# A minibinder interface on a Catenovulum YqcC-like protein

The starting design is an 83-residue helical minibinder that lays its second helix across a YqcC-like domain-containing protein from Catenovulum.

Target: MERIALSKHQQIASLLTELAAALQAANLWQQHRPSAQALNSSQPFCIDTLDFHQWLQFIFIEKMQIIAEQQLTLPSQLCISPIAEDAFNEQTAPEGKILAVIKQIDALFA

Starting design: SVEELERKIQRYVDVLKNAPAEEKVPFEINYQAAEMLLTRLQKRALKDPGDPDNRRLLRAIDRGYREMEEAAEEFYRRFRALQ

This is the structural model for those sequences.
Amino acid sequence: MERIALSKHQQIASLLTELAAALQAANLWQQHRPSAQALNSSQPFCIDTLDFHQWLQFIFIEKMQIIAEQQLTLPSQLCISPIAEDAFNEQTAPEGKILAVIKQIDALFA
Amino acid sequence: SVEELERKIQRYVDVLKNAPAEEKVPFEINYQAAEMLLTRLQKRALKDPGDPDNRRLLRAIDRGYREMEEAAEEFYRRFRALQ
Repeated sequence: MERIALSKHQQIASLLTELAAALQAANLWQQHRPSAQALNSSQPFCIDTLDFHQWLQFIFIEKMQIIAEQQLTLPSQLCISPIAEDAFNEQTAPEGKILAVIKQIDALFA
Repeated sequence: SVEELERKIQRYVDVLKNAPAEEKVPFEINYQAAEMLLTRLQKRALKDPGDPDNRRLLRAIDRGYREMEEAAEEFYRRFRALQ
């Protein structure tokens, strides 16, 4: 019986599920998808059209889930903790959980 | 310099135009995270230029751009090997 010998793809898939749940618990998970223009803005990164939690839901989680499900090449590193620290208050229970999961995701790729 | 980094990023983007979408995803994620950090830092710098957290954010942005450059170099090596 393997206790914790999960592949990186399996570990990221689990953390993405936790991240989605944490966003839902914080009431930051949207039912309706932003417009295609908002998701593909030619501005430097959808900043004028998406909040960070929308980017997590509709860009980061979706793309990383495809990588995990299809066994595609994982990023060699991730660095999203600094933006998460700017966006979320560690001292509140729902946002603190979101930040903790994001830090675990970054640490997985360190 | 910022201009030199921007040129490297633009060259990387130009090469990735023809890559399969799944090979672009790692680059796009880090690129977007780095640009989001830069934009938020610029807004905060306008509000409070002396904020000590700005230096930490700048280092994280620089690290993110270095990671994008390394990913681009790895992609170039793989792309050339396939030619």

Binder Ile29, Met36 and Leu37 cover a hydrophobic surface that includes target Phe52, Trp55, Phe60 and Ile83, flanked by salt bridges to target Lys63, Glu85 and Asp86. All structures and effects here are computed predictions, not measurements. Each design changes binder residues in the incumbent, the best design so far, and is compared with it.

## Helices 2 and 3

Arg44His + Arg56Lys + Arg78Tyr replaces arginines that, respectively, pair with target Asp86, pair with Glu85 and graze Thr73. In this binder, the combination is predicted to reduce binding sharply. No reliable pose emerges. Disrupted salt bridges are a plausible cause, but no single change can be blamed.

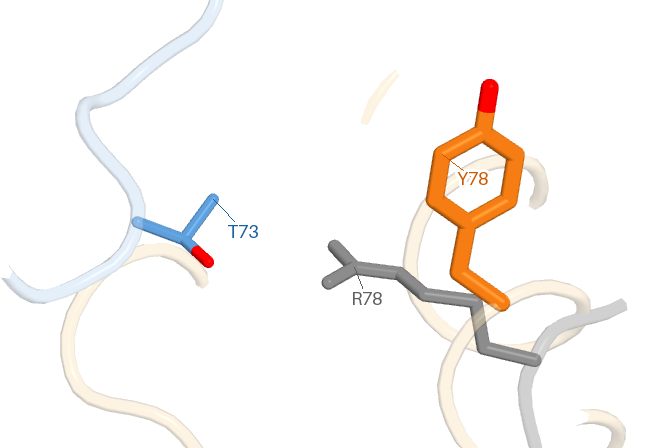
Arg78Tyr near target Thr73, overlaid on the earlier pose, with the old side chain gray, the new one orange and the target blue. Dashes in these pictures mark polar contacts in a single prediction; only those that persist from model to model count as bonds in the text.

Ala33Glu + Lys43Arg + Leu57Tyr alters Ala33, which skims target Trp55, Cys79 and Ile80; Lys43, which has no stable partner; and Leu57, which brushes target Pro82. The set is expected to weaken binding greatly. The binder cannot be placed with confidence, perhaps because Glu33 brings a charge against a hydrophobic surface.

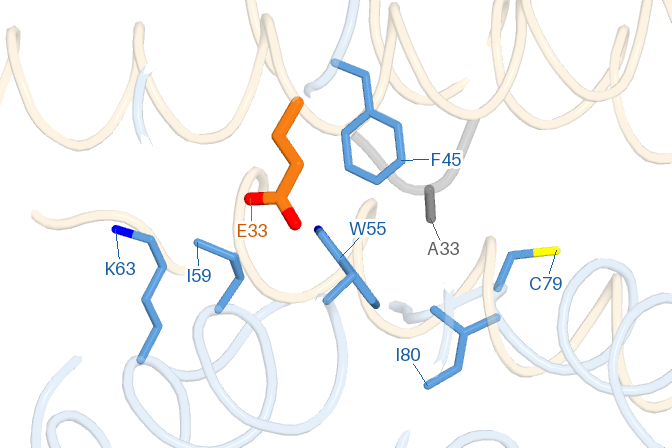
Ala33Glu on the earlier pose, near target Trp55, Cys79 and Ile80.

Asn30Thr replaces a side chain that hydrogen-bonds to the backbone of target Gln77. This form is predicted to grip the target far more tightly and becomes the incumbent. Thr30 only grazes target Leu78 and Cys79, but the binder shifts. On helix 1, Lys8 reaches target Pro82 and Glu85 and Arg11 meets target Cys79, while binder Val25 and Glu28 leave target Lys63. The gain probably comes from this repositioning.

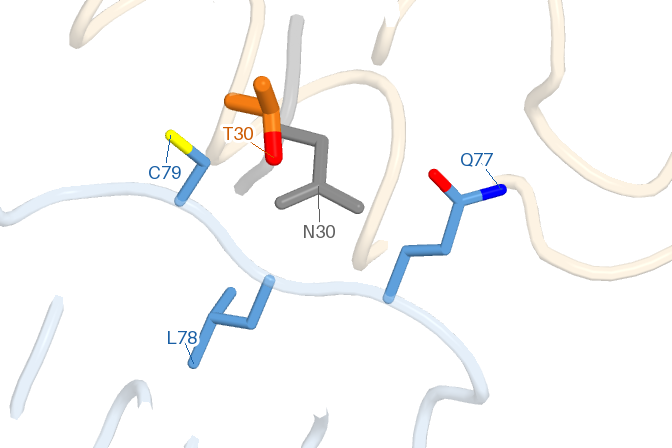
Asn30Thr beside target Gln77, Leu78 and Cys79.

Gln32Asn + Leu37Met + Arg40Val changes the partners of target Ile47 and Trp55 (Gln32), Ile83 and Asp86 (Leu37), and Asp86 and Ala87 (Arg40). It is expected to weaken the complex substantially. Asn32 loses the hydrogen bond to target Trp55, Met37 lies against target Cys79 and Ile83, and Val40 touches only Ile83. The pose shifts and the new helix 1 contacts disappear. Lost polar anchors may explain the decline.

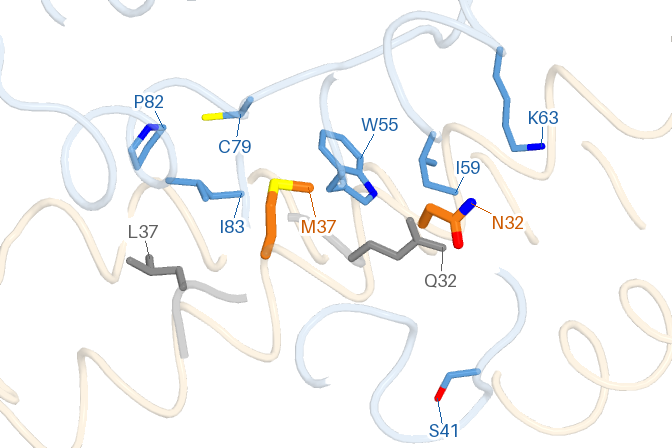
Gln32Asn + Leu37Met with target Trp55, Cys79, Pro82 and Ile83.

## Helix 1, the loop and helix 2

Tyr12His + Glu23Asn + Pro26Gly changes Tyr12, which hydrogen-bonds to the target backbone at Cys79 and Ile83; Glu23, which bonds to target Ser76; and Pro26, which rests on target Pro75. In this binder, the trio boosts predicted binding and is carried forward. His12 keeps both bonds and adds packing against target Ile80. Asn23 bonds to the backbone of target Ser76 and Gln77, Gly26 makes little contact, and Thr30 now bonds to the backbone of target Cys79. Binder Arg11 takes over the salt bridge to target Glu85 from Lys8. A closer fit along the target loop seems likely, though the credit cannot be divided.

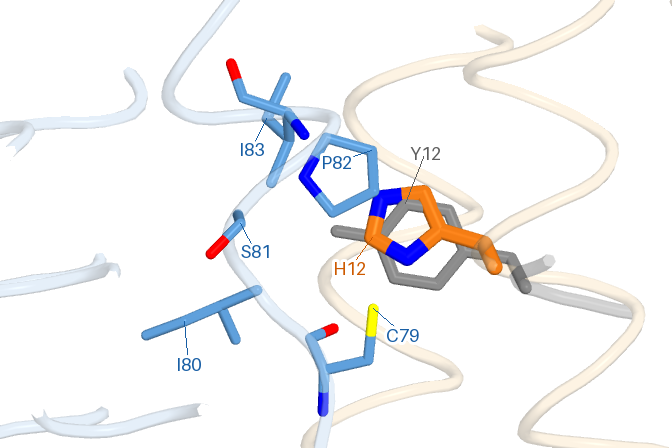
Tyr12His against target Cys79 through Ile83.

Met36Tyr replaces a flexible side chain nestled among target Phe52, Trp55 and Ile83. It is expected to weaken binding severely. No dependable pose results; this hydrophobic site may have neither room nor a partner for the tyrosine hydroxyl.

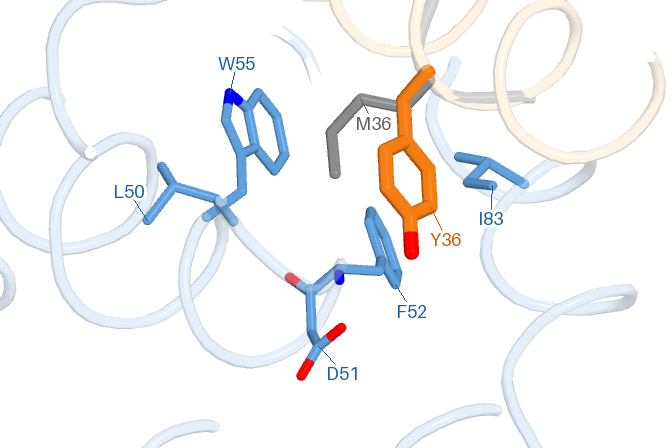
Met36Tyr on the earlier pose, among target Phe52, Trp55 and Ile83.

Asn23Ala removes the amide that bonds to the backbone of target Ser76 and Gln77. The modelled Ala23 form grips much less tightly. Alanine makes no lasting contact. Binder Arg11 also loses its salt bridge and His12 its bond to target Cys79, although Val25 regains target Lys63 and Ile67. Asn23 appears to hold both the loop and helix 1 in register.

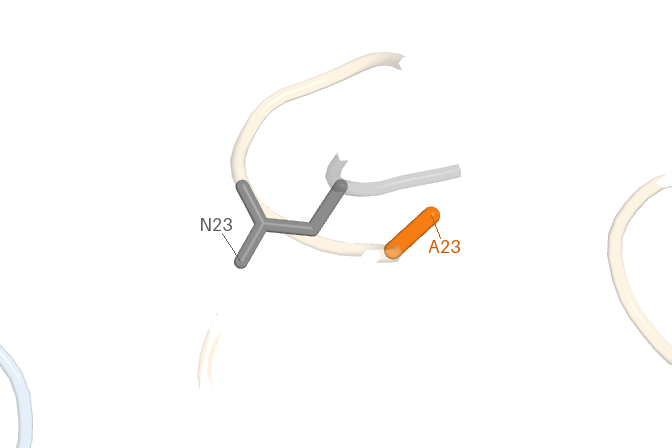
Asn23Ala, with the old binder laid onto the new pose and no target residue close enough to draw.

Glu22Thr + Thr30Ile + Thr39Tyr changes Glu22, which skims target Ser76; Thr30, bonded to the backbone of target Cys79; and Thr39, which lacks a steady partner. The set is expected to destabilize the complex greatly, and its placement is uncertain. Isoleucine cannot make the hydrogen bond of Thr30, a possible cause that this design does not isolate.

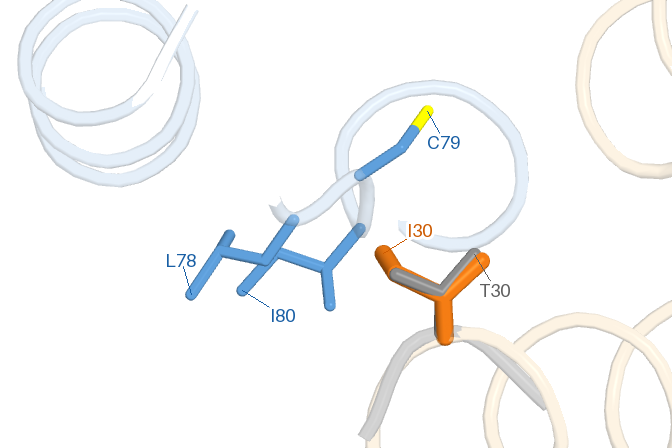
Thr30Ile on the earlier pose, beside target Leu78, Cys79 and Ile80.

## The hydrophobic surface and its rim

Ile29Leu moves a branch in the side chain lying against target Trp55, Phe60 and Lys63. In this binder, it makes little difference to predicted binding, so Ile29 stays. Leucine keeps those partners and adds target Leu78, suggesting that either shape covers the patch adequately.

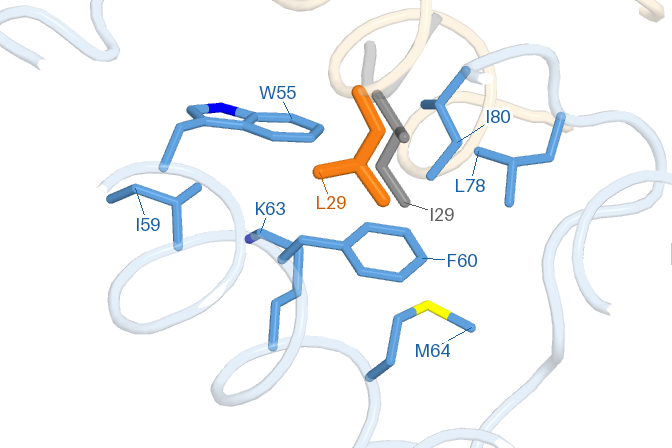
Ile29Leu among target Trp55, Phe60, Lys63 and Leu78.

Arg11Glu + Asn23Glu + Gly26Ala alters the salt bridge partner of target Glu85, the amide bonded to target Ser76 and Gln77, and a glycine near target Pro75. It is expected to weaken binding markedly. Glu11 touches target Cys79 and Pro82 without a salt bridge, Glu23 bonds to target Ser76 but not Gln77, and Ala26 meets target Pro75. Charge repulsion near Glu85 and the missing backbone bond may both contribute.

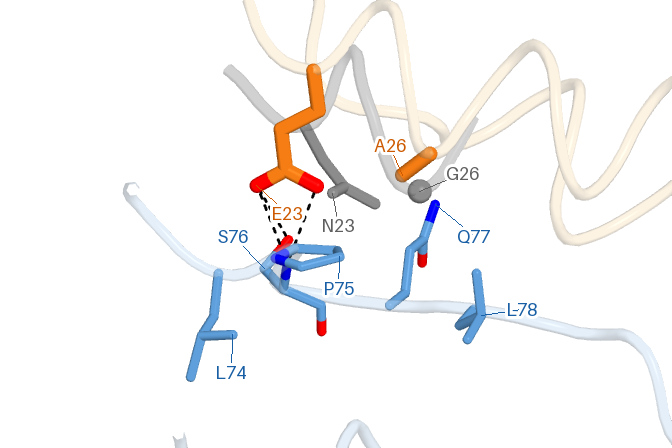
Asn23Glu + Gly26Ala along target Leu74 through Leu78.

Ile29Val shortens the side chain facing target Trp55, Phe60 and Lys63. This form is predicted to grip about as tightly, and the incumbent stands. Valine loses Lys63 but keeps both aromatic partners, which are probably the ones that matter.

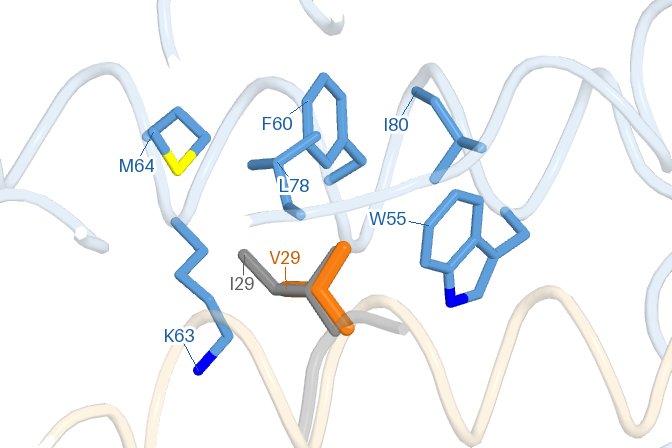
Ile29Val near target Trp55, Phe60 and Lys63.

Met36Phe puts a ring where methionine meets target Phe52, Trp55 and Ile83. It is expected to leave the complex about as stable and is not kept. Phenylalanine retains those contacts and adds target Ile47 and Asp51. Since a ring fits, the trouble with tyrosine likely lies in its hydroxyl.

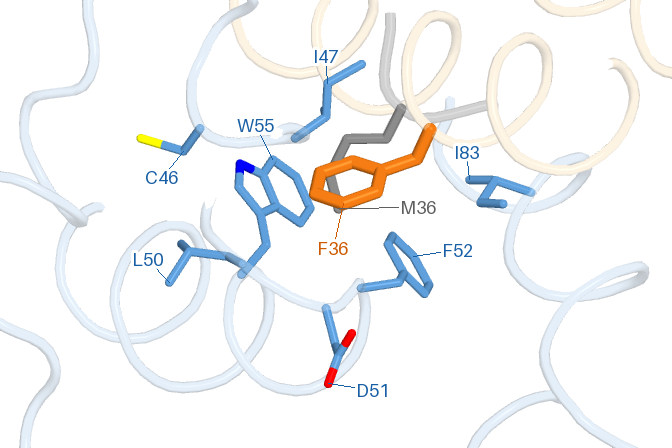
Met36Phe among target Ile47, Asp51, Phe52, Trp55 and Ile83.

Leu37Ile reshapes the side chain resting on target Ile83 and Asp86. In this binder, it reduces predicted binding drastically. With no trustworthy pose, contacts cannot explain the result, though branching next to the backbone may crowd a snug site.

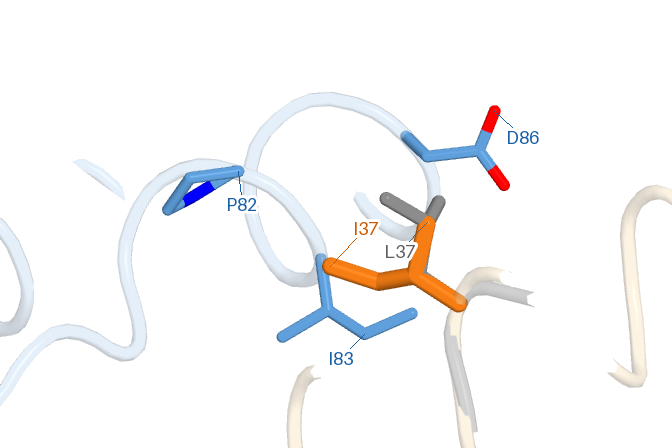
Leu37Ile on the earlier pose, by target Pro82, Ile83 and Asp86.

Ala33Ser adds a hydroxyl to a small residue that sits against target Ile80. It is expected to leave binding roughly as is, and Ala33 remains. Serine lightly brushes target Trp55, Cys79, Ile80 and Ile83, and seems small enough to be tolerated.

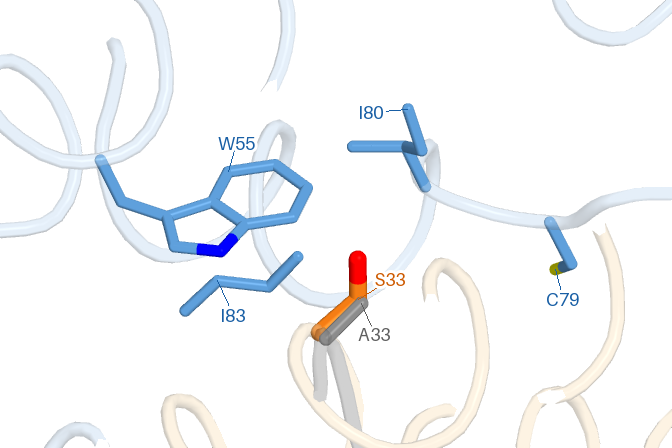
Ala33Ser near target Trp55, Cys79, Ile80 and Ile83.

Ile29Trp greatly enlarges the residue contacting target Trp55, Phe60 and Lys63. The modelled Trp29 form holds about as tightly and is not adopted. Its ring also reaches target Met64 and Leu78, so the site appears roomy, with little reward for extra coverage.

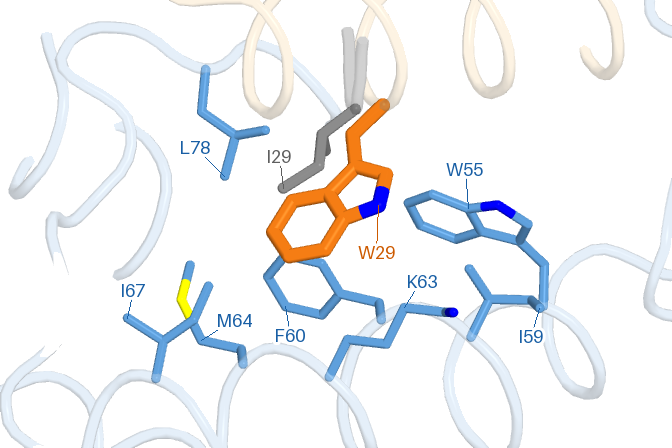
Ile29Trp among target Trp55, Phe60, Lys63, Met64 and Leu78.

Val15Met + Ala33Val + Arg40Lys changes the residues against target Cys79 and Ile80, plus the arginine that holds target Asp86 by both side chain and backbone. The set is expected to weaken the complex greatly. No convincing pose is found. Added bulk at binder positions 15 and 33 could push the surfaces apart, and lysine may not reproduce arginine's double hold.

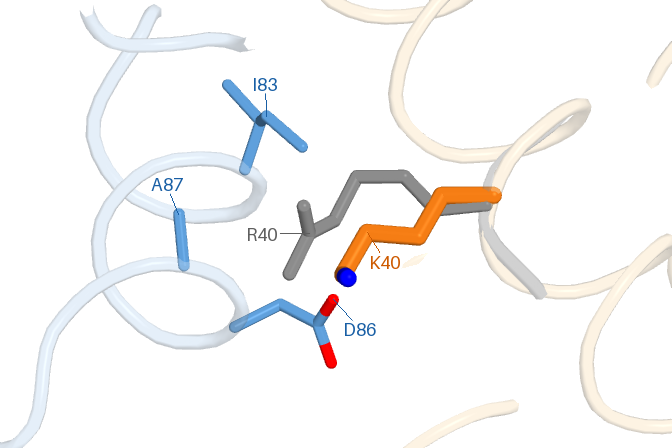
Arg40Lys on the earlier pose, near target Ile83, Asp86 and Ala87.

## The whole interface

The best design overall carries Tyr12His + Glu23Asn + Pro26Gly + Asn30Thr and is predicted to bind far better than the start.

Final design: SVEELERKIQRHVDVLKNAPAENKVGFEITYQAAEMLLTRLQKRALKDPGDPDNRRLLRAIDRGYREMEEAAEEFYRRFRALQ

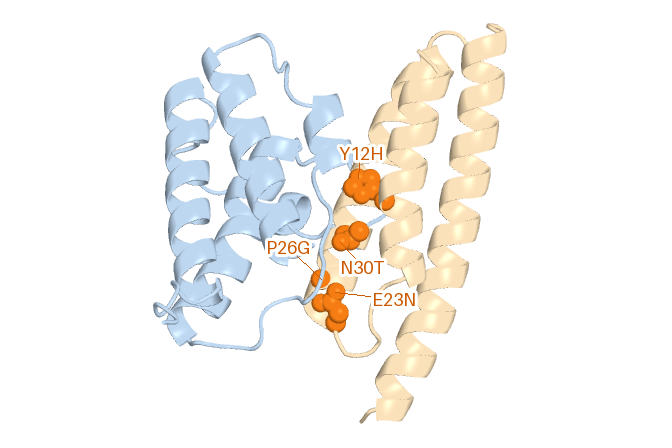
The final complex, with the target pale blue, the binder pale orange and side chains that differ from the start as orange spheres.

The predictions favor a binder that hydrogen-bonds to the target backbone between Ser76 and Ile83, here through His12, Asn23 and Thr30. Single changes support Asn23 and Thr30, whereas His12 and Gly26 are supported only as part of a group. Binder Arg11, Arg40 and Arg44 complement target Glu85 and Asp86. Every design replacing one fares much worse, though always with other changes present.

On the hydrophobic surface, the predictions favor leucine at binder position 37, methionine or phenylalanine at 36, and a small alanine or serine at 33, with Gln32 bonded to target Trp55. Position 29 accepts hydrophobic residues from valine to tryptophan, but extra packing there brings no clear gain. The clearest choices to avoid are alanine at 23, tyrosine at 36 and isoleucine at 37.